A nanobody against YdaF

This site on YdaF, a putative bacterial ribosomal N-acetyltransferase, poses a problem of mixed chemistry. Leucine and aromatic side chains need burying, while the charged groups and backbone atoms beside them need polar partners in exchange for the water they lose. All structures and outcomes here are computed predictions, with no experimental measurement behind them.

Target sequence: MEIDTDIRLNSKRCSLRYIEESDIPYIFSASRYEGFTDGMLWSPPESEMQLVEPFKNNVKAWREGKGYCFTIETIEKADFLGRITIRKTDALGVWDIGFWIHPEHQGNGYMSEAVQLIIEFGFTQLKANAIQACYALWNKASQSVLRNNGFEFVKYLPEGFLKNGKWVEENLVELIAKKWLENTEQVQAMDAKRPHQWCKC

Starting nanobody: QVQLQESGGGLVQAGGSLRLSCAASGNIFNFNYMGWYRQAPGKEREFVAAIDNEGSTLYADSVKGRFTISRDNAKNTVYLQMNSLKPEDTAVYYCASGRRPYWGQGTQVTVSS

The two are predicted to dock like this:
């Protein structure tokens, strides 16, 4: 399966697009906020140059069909908002997502919009059977976004990952394709009668 | 695809030493830590040691002071130096990395009395 780098996934306010090297200064900017990466597997780089190799790795993963990293930007002015990635797991048909919004743009519902786009992409274009995500126990924003998108609890991970010599505890959540299709039918029926108001995260 | 390959297991007398290696390949830029777990027959898999990208380490109480974890970032390899081995250290040792961790195939360590 081959996904064109010209792909754009659009919601009301957000666009997911292929990554560009010009994104690196904005990724670096986000990493300057204290605590920003505490719930993430990566650590703050010391310079923008340290982000070049991760960029190349994401380009390679996309070409090989193993992982699709998108930049999240606004539709209106193409302002950088954050990143969202969907990657193969070692379980057939199971994909994993990770995401973040730049601290200056958090709290505006962009994360929920981006998550809706990536799960639709995963189920309709990648033909995923299930999509999984992990969030640190203290990360209530990610918990809410995932729950509101129909993700269900799978298990508690007391040793989720190591950060600064300490375990970060996480929950593993999952959305199965059949459940997503049921949720999409119900949401479409509701949207026919109401304006879209849920993208406030 | 991420692959983890353990080596260095074997049979050793109590009080002896072994050094395990775990070589990682694939898309490893997302790994902020690598670690070791072990599973003895009839027991649950248990944490042994972990090291993050910055060299910070964590050890299970049962191995603290006897085992040392280290990494060679240039080779994407993590090592577990096991000293003063005891029969209760007998287990299959697994390398792990990532959030849902990717697991290696395991390497057998047997410590005889």
């Amino acid at each position: 399966m081959e996904i064109d780098t010209d792909i754009r996934l659009n919601s009301k306010r957000c666009s997911l697009r292929y990554i560009e090297e010009s994104d690196i200064p904005y990724i670096f900017s986000a990493s300057r906020y204290e605590g920003f990466t505490d719930g993430m597997l990566w650590s703050p780089p010391e310079s923008e140059m340290q982000l070049v190799e991760p960029f190349k790795n994401n380009v390679k993963a996309w070409r090989e069909g193993k992982g699709y990293c998108f930049t999240i930007e606004t539709i209106e002015k193409a302002d950088f908002l954050g990143r969202i990635t969907i990657r193969k797991t070692d379980a057939l048909g199971v994909w994993d997502i990770g995401f973040w919004i730049h601290p200056e743009h958090q709290g505006n519902g962009y994360m929920s919009e981006a998550v809706q786009l990536i799960i639709e992409f995963g189920f309709t274009q990648l033909k995923a059977n299930a999509i999984q995500a992990c969030y640190a126990l203290w990360n209530k924003a990610s918990q809410s976004v995932l729950r509101n998108n129909g993700f269900e609890f799978v298990k508690y991970l007391p040793e989720g990952f190591l950060k600064n010599g300490k375990w970060v505890e996480e929950n593993l959540v999952e959305l199965i394709a059949k459940k997503w299709l049921e949720n999409t039918e119900q949401v479409q029926a509701m949207d026919a009668k109401r304006p879209h108001q849920w993208c406030k995260c | 695809q991420v692959q983890l390959q353990e080596s260095g297991g074997g049979l050793v007398q109590a009080g002896g030493s072994l050094r395990l290696s775990c070589a990682a390949s694939g898309n490893i830029f997302n790994f902020n830590y690598m670690g070791w777990y072990r599973q003895a027959p009839g027991k649950e898999r248990e944490f042994v040691a972990a090291i993050d990208n910055e060299g910070s380490t964590l050890y299970a109480d049962s191995v603290k002071g006897r085992f040392t974890i280290s990494r060679d970032n240039a080779k994407n390899t993590v090592y577990l130096q096991m000293n003063s081995l005891k029969p209760e250290d007998t287990a299959v040792y697994y390398c792990a990395s990532g959030r849902r961790p990717y697991w290696g195939q395991g390497t057998q360590v047997t410590v005889s009395s």

Residues are numbered sequentially along each chain, not by an antibody scheme. Each candidate makes one or more swaps in the nanobody and is compared with the incumbent, the best design so far.

1. P101->R replaces a CDR3 proline that has no steady contact with the target. The modelled interaction gets stronger, and the swap is kept. R101 forms a salt bridge with target E159 and a hydrogen bond to its backbone. That pairing probably outweighs the contact that binder R99 loses with target F161.

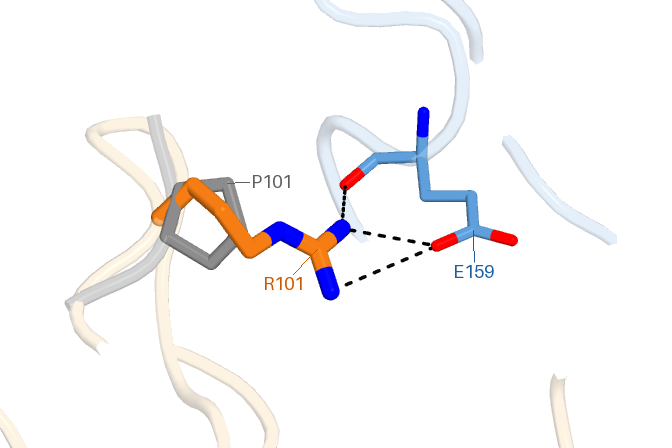
P101->R near target E159, with the old binder laid onto the new pose; in close-ups the old side chain is gray, the new one orange and target residues blue. These views use one predicted model apiece and draw its polar contacts as dashes; the description keeps to bonds found in a majority of the models.

2. F29->Y, S56->N and G98->T span all three CDRs. In the incumbent, F29 has no stable partner, S56 grazes target L162, N164 and G165, and G98 brushes target G160. The candidate ranks higher and becomes the incumbent. Y29 rests against target N57 and hydrogen-bonds to K60, T98 meets target L41, and N56 remains peripheral. Binder R99 also gains a backbone-to-backbone hydrogen bond with target G160. Closer packing and added polar bonds plausibly help, but no swap can be credited separately.

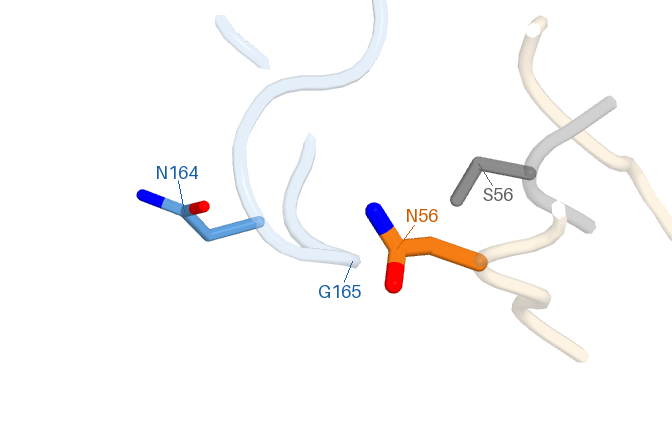
S56->N beside target N164 and G165.

3. Y33->R changes a CDR1 tyrosine that lies against target F161, L162 and W167 and hydrogen-bonds to the E159 backbone. The swap is predicted to be severely damaging and is dropped. No reliable pose emerges, so new contacts are unknown. Burying a charge in this hydrophobic patch is a likely cost.

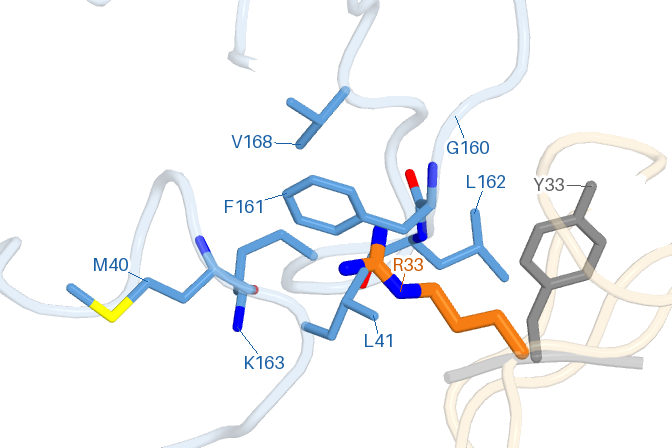
Y33->R laid onto the earlier design's pose, near target L41, F161 and L162.

4. N32->E alters the neighbouring asparagine, which hydrogen-bonds to the backbone of target L41 and L162 and touches L41 and F161. The candidate ranks far lower, and the incumbent stays. The binder cannot be placed with confidence. Glutamate is longer, charged and unable to donate side-chain hydrogen bonds, so it probably cannot stand in for the amide.

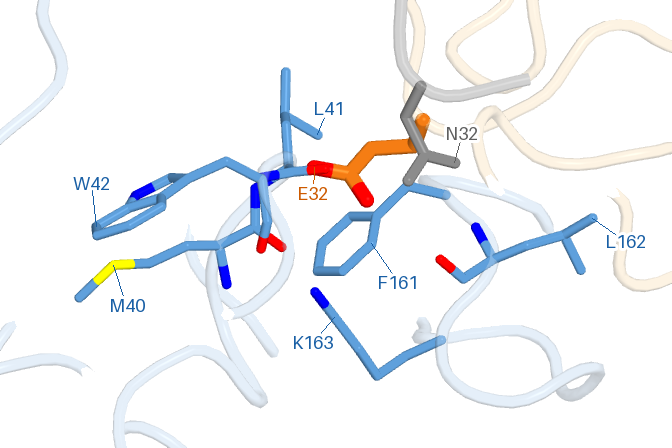
N32->E laid onto the earlier design's pose, near target L41, F161 and L162.

5. R100->L exchanges a CDR3 arginine that now forms a salt bridge with target E159. This is predicted to weaken binding greatly and is not kept. L100 only skims E159, suggesting that the lost charge pair matters and a hydrocarbon offers little in return.

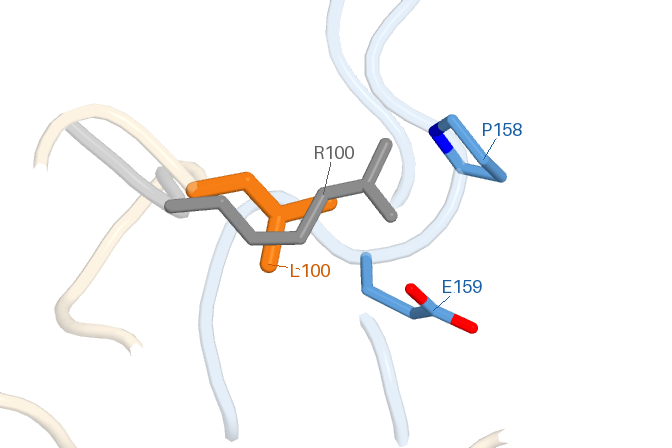
R100->L beside target P158 and E159.

6. N32->M, L58->W and R99->I replace the CDR1 amide, a CDR2 leucine touching target L162 and W167, and a CDR3 arginine. R99 lies along target L41, C134, L157 and G160, bonds to the G160 backbone and pairs with E170. The modelled interaction gets much weaker, and all three are discarded. There is no trustworthy pose to inspect. Losing the amide, losing the salt bridge or crowding by tryptophan could each contribute.

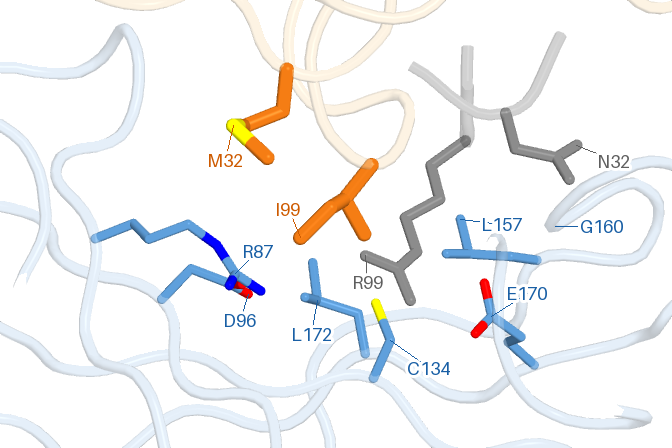
R99->I and N32->M, with target R87, D96, C134, G160 and E170.

7. Y29->E, N30->D and R100->M act on a tyrosine engaging target N57 and K60, an asparagine grazing target L41 and R87, and the arginine paired with target E159. The combination is predicted to be strongly deleterious, leaving the incumbent in place. D30 gains a salt bridge with target R87, and binder Y33 a bond to the target G160 backbone. However, E29 sits near the like charge of target E64, M100 touches E159 without balancing its charge, and binder N32 loses target F161 and L162. The losses apparently dominate.

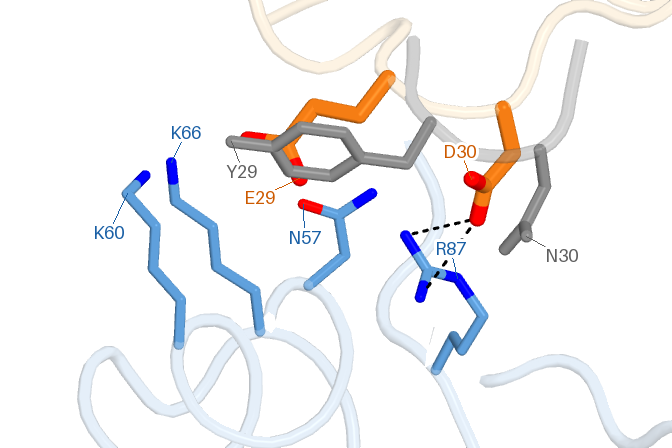
Y29->E and N30->D near target N57, K60, K66 and R87.

8. N30->S, L58->A and R100->G shorten three side chains. N30 lightly touches target L41 and R87, L58 covers target L162 and W167, and R100 pairs with target E159. This candidate ranks far below the incumbent and is set aside. None of the new residues keeps a steady contact. Giving up both hydrophobic cover and a salt bridge probably explains the drop.

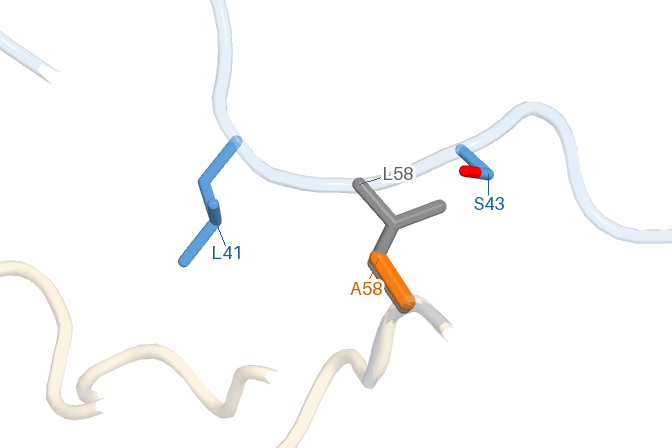
L58->A with the old binder laid onto the new pose, showing target L41 and S43.

9. Y33->T, L58->I and R100->K change the two residues covering target L162 and W167, along with the partner of target E159. Together they are predicted to strengthen binding, and all enter the incumbent. T33 retains target F161, L162 and W167 and hydrogen-bonds to the backbone of L162 instead of E159. I58 preserves the leucine's contacts and K100 the salt bridge. Binder N32 loses target F161 and L162, and binder Y37 no longer rests against target E159. The branched residues may fit better, but the contacts do not clearly explain the gain.

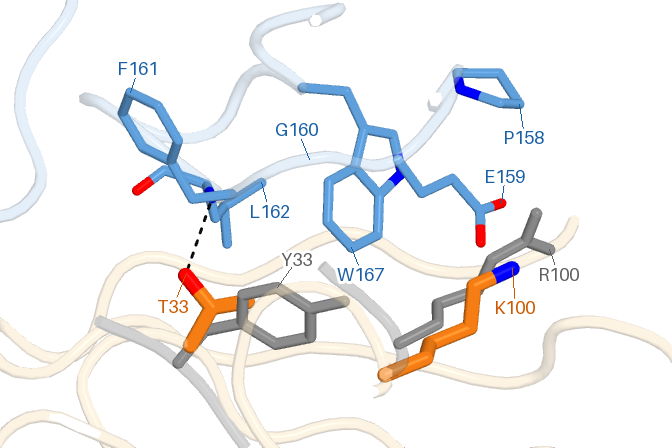
Y33->T and R100->K with target E159, F161, L162 and W167.

10. T57->S, T98->A and Y102->W replace a CDR2 threonine grazing target L162 and G165, a threonine against target L41, and a CDR3 tyrosine against target D90. The set is predicted to be neutral, so the incumbent is unchanged. S57 still grazes L162, A98 keeps L41, and W102 adds target T89. Binder N30 and F31 reach target P54, and F31 also meets W42, while binder N32 loses target L41 and T33 loses W167. Gains and losses seem to cancel.

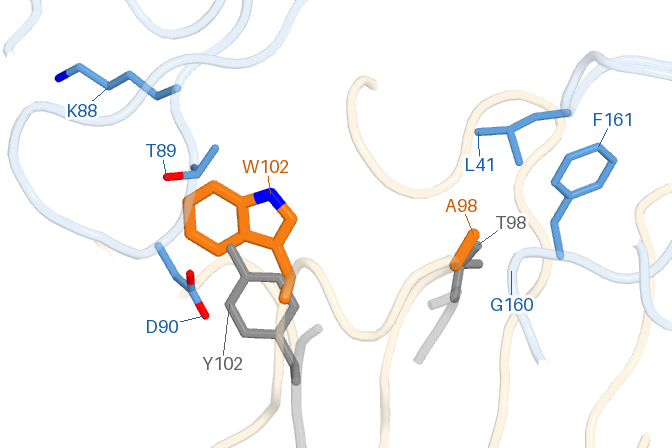
Y102->W and T98->A near target L41, T89 and D90.

11. T33->M replaces the threonine that contacts target F161, L162 and W167 and bonds to the L162 backbone. Predicted binding weakens sharply, and threonine stays. M33 keeps L162 and W167 but lacks F161 and the hydrogen bond, while binder D52 loses target L162. Since the larger tyrosine served earlier, the missing hydroxyl is a likelier explanation than size alone.

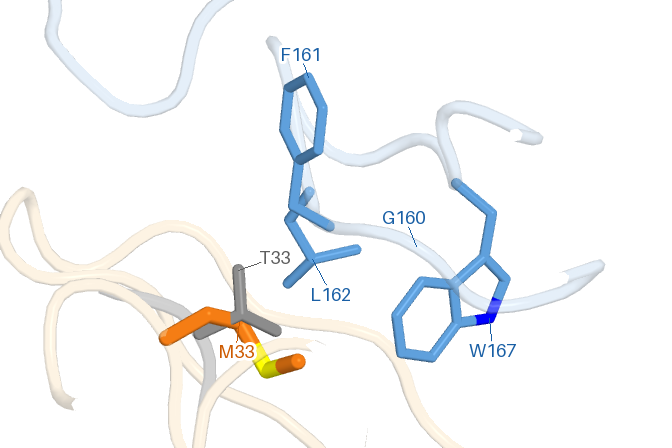
T33->M among target G160, F161, L162 and W167.

12. T33->Y, N56->S and T98->G restore three starting residues. T33 sits in the target's hydrophobic patch, N56 now leans on target N164, and T98 on target L41. The candidate ranks much lower and is not adopted. Its pose is too uncertain to read. All three residues were accommodated earlier, so their effects may depend on the other swaps made since.

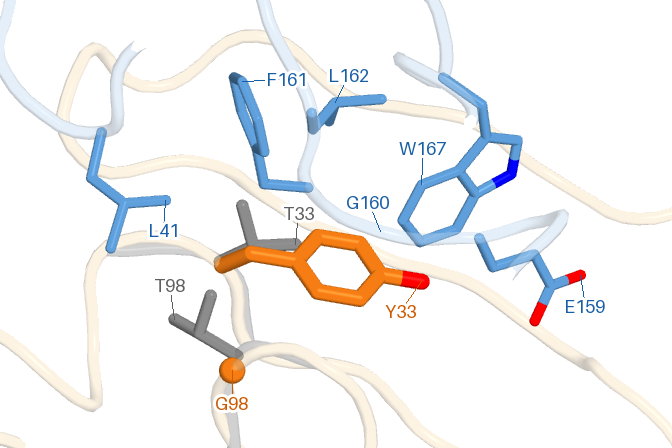
T33->Y and T98->G laid onto the earlier design's pose, near target L41, F161, L162 and W167.

13. N32->M, I51->V and N56->M change the amide bonded to the backbone of target L41, a CDR2 isoleucine grazing target L162, and the asparagine against target N164. The trio is predicted to be highly damaging and is discarded. M32 has no steady partner, V51 remains marginal, and M56 touches target N164 and G165. Loss of the N32 hydrogen bond is the main suspect, though it is not isolated.

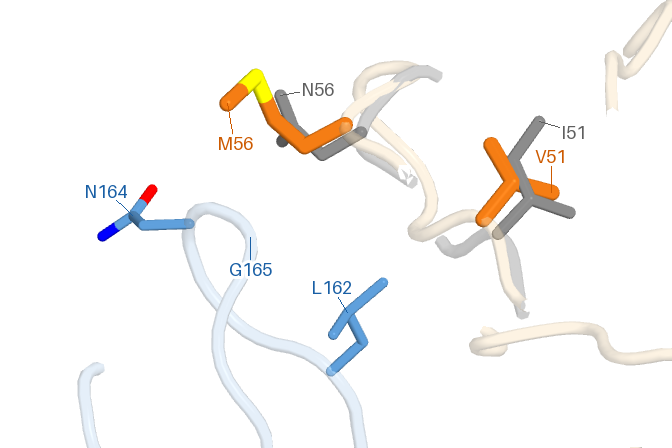
N56->M and I51->V near target L162, N164 and G165.

14. Y102->K replaces the ring lying against target D90. The swap is predicted to be tolerated but leaves the ranking about the same, so the incumbent stays. K102 only brushes D90 and forms no salt bridge, suggesting that this position contributes little.

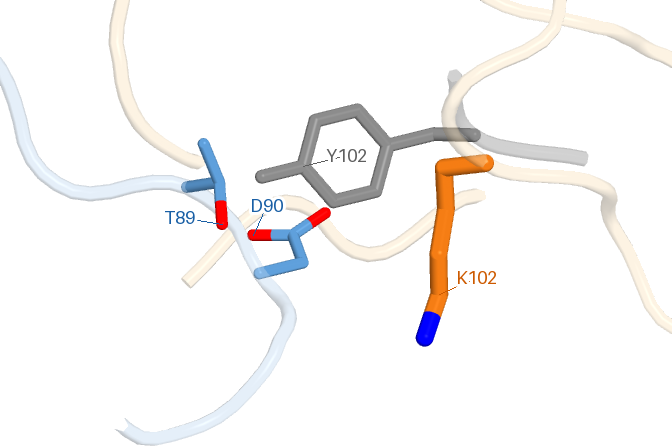
Y102->K beside target T89 and D90.

15. Y29->N, E54->H and T57->L replace a tyrosine now against target N57 and R87, a CDR2 glutamate hydrogen-bonded to target S43, and a threonine skimming target L162 and G165. The modelled interaction gets weaker, and the swaps are dropped. N29 merely grazes target L41 and R87, H54 keeps the bond and adds packing against S43, and L57 stays marginal. Losing the aromatic surface is a plausible cause.

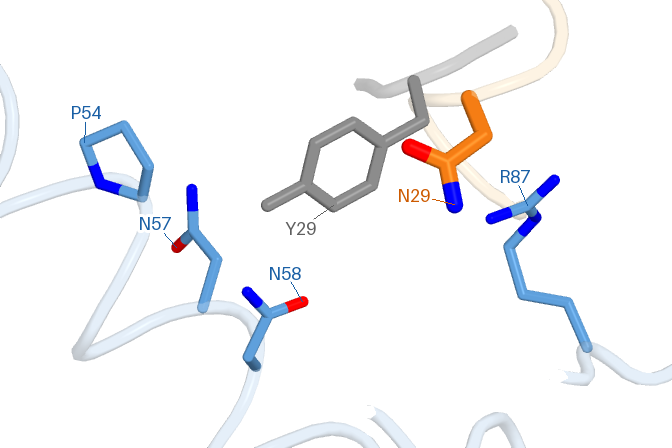
Y29->N near target P54, N57, N58 and R87.

The best design is candidate 9, carrying F29->Y, Y33->T, S56->N, L58->I, G98->T, R100->K and P101->R. It ranks far above the start, and its predicted interface is moderately confident.

Final nanobody: QVQLQESGGGLVQAGGSLRLSCAASGNIYNFNTMGWYRQAPGKEREFVAAIDNEGNTIYADSVKGRFTISRDNAKNTVYLQMNSLKPEDTAVYYCASTRKRYWGQGTQVTVSS

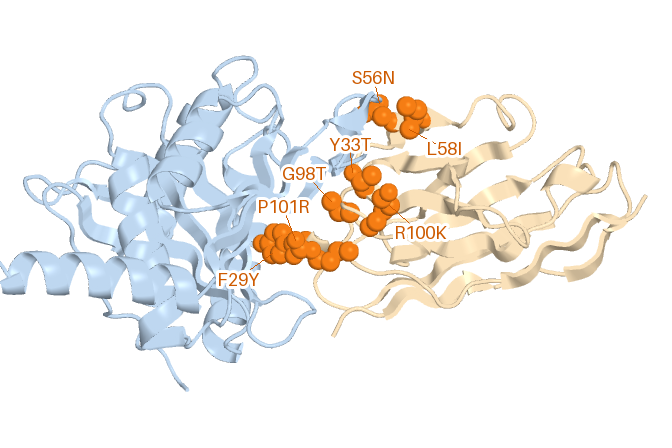
The final complex, with the target pale blue, the binder pale orange and side chains that differ from the start as orange spheres.

The predictions favor a binder that covers target F161, L162 and W167 while hydrogen-bonding to the nearby backbone. Binder position 33 suits a hydroxyl-bearing residue, threonine in the final context, and position 58 suits leucine or isoleucine. Framework F47 and CDR2 residues A50 and D52 complete the cover. Binder N32 supplies an amide for the backbone of target L41, with T98 alongside.

The predictions also favor positive charge in CDR3: lysine or arginine at 100 for target E159, and R99 for target E170, though R99 is never changed alone. Arginine at 101 is predicted to be advantageous, although its E159 contact does not persist in the final model. Tyrosine at 29 appears useful, while 102 accepts varied side chains.

The clearest things to avoid are arginine or methionine at 33, glutamate at 32 and leucine at 100. More broadly, every candidate that replaces N32 or removes the positive charge at 100 ranks far lower.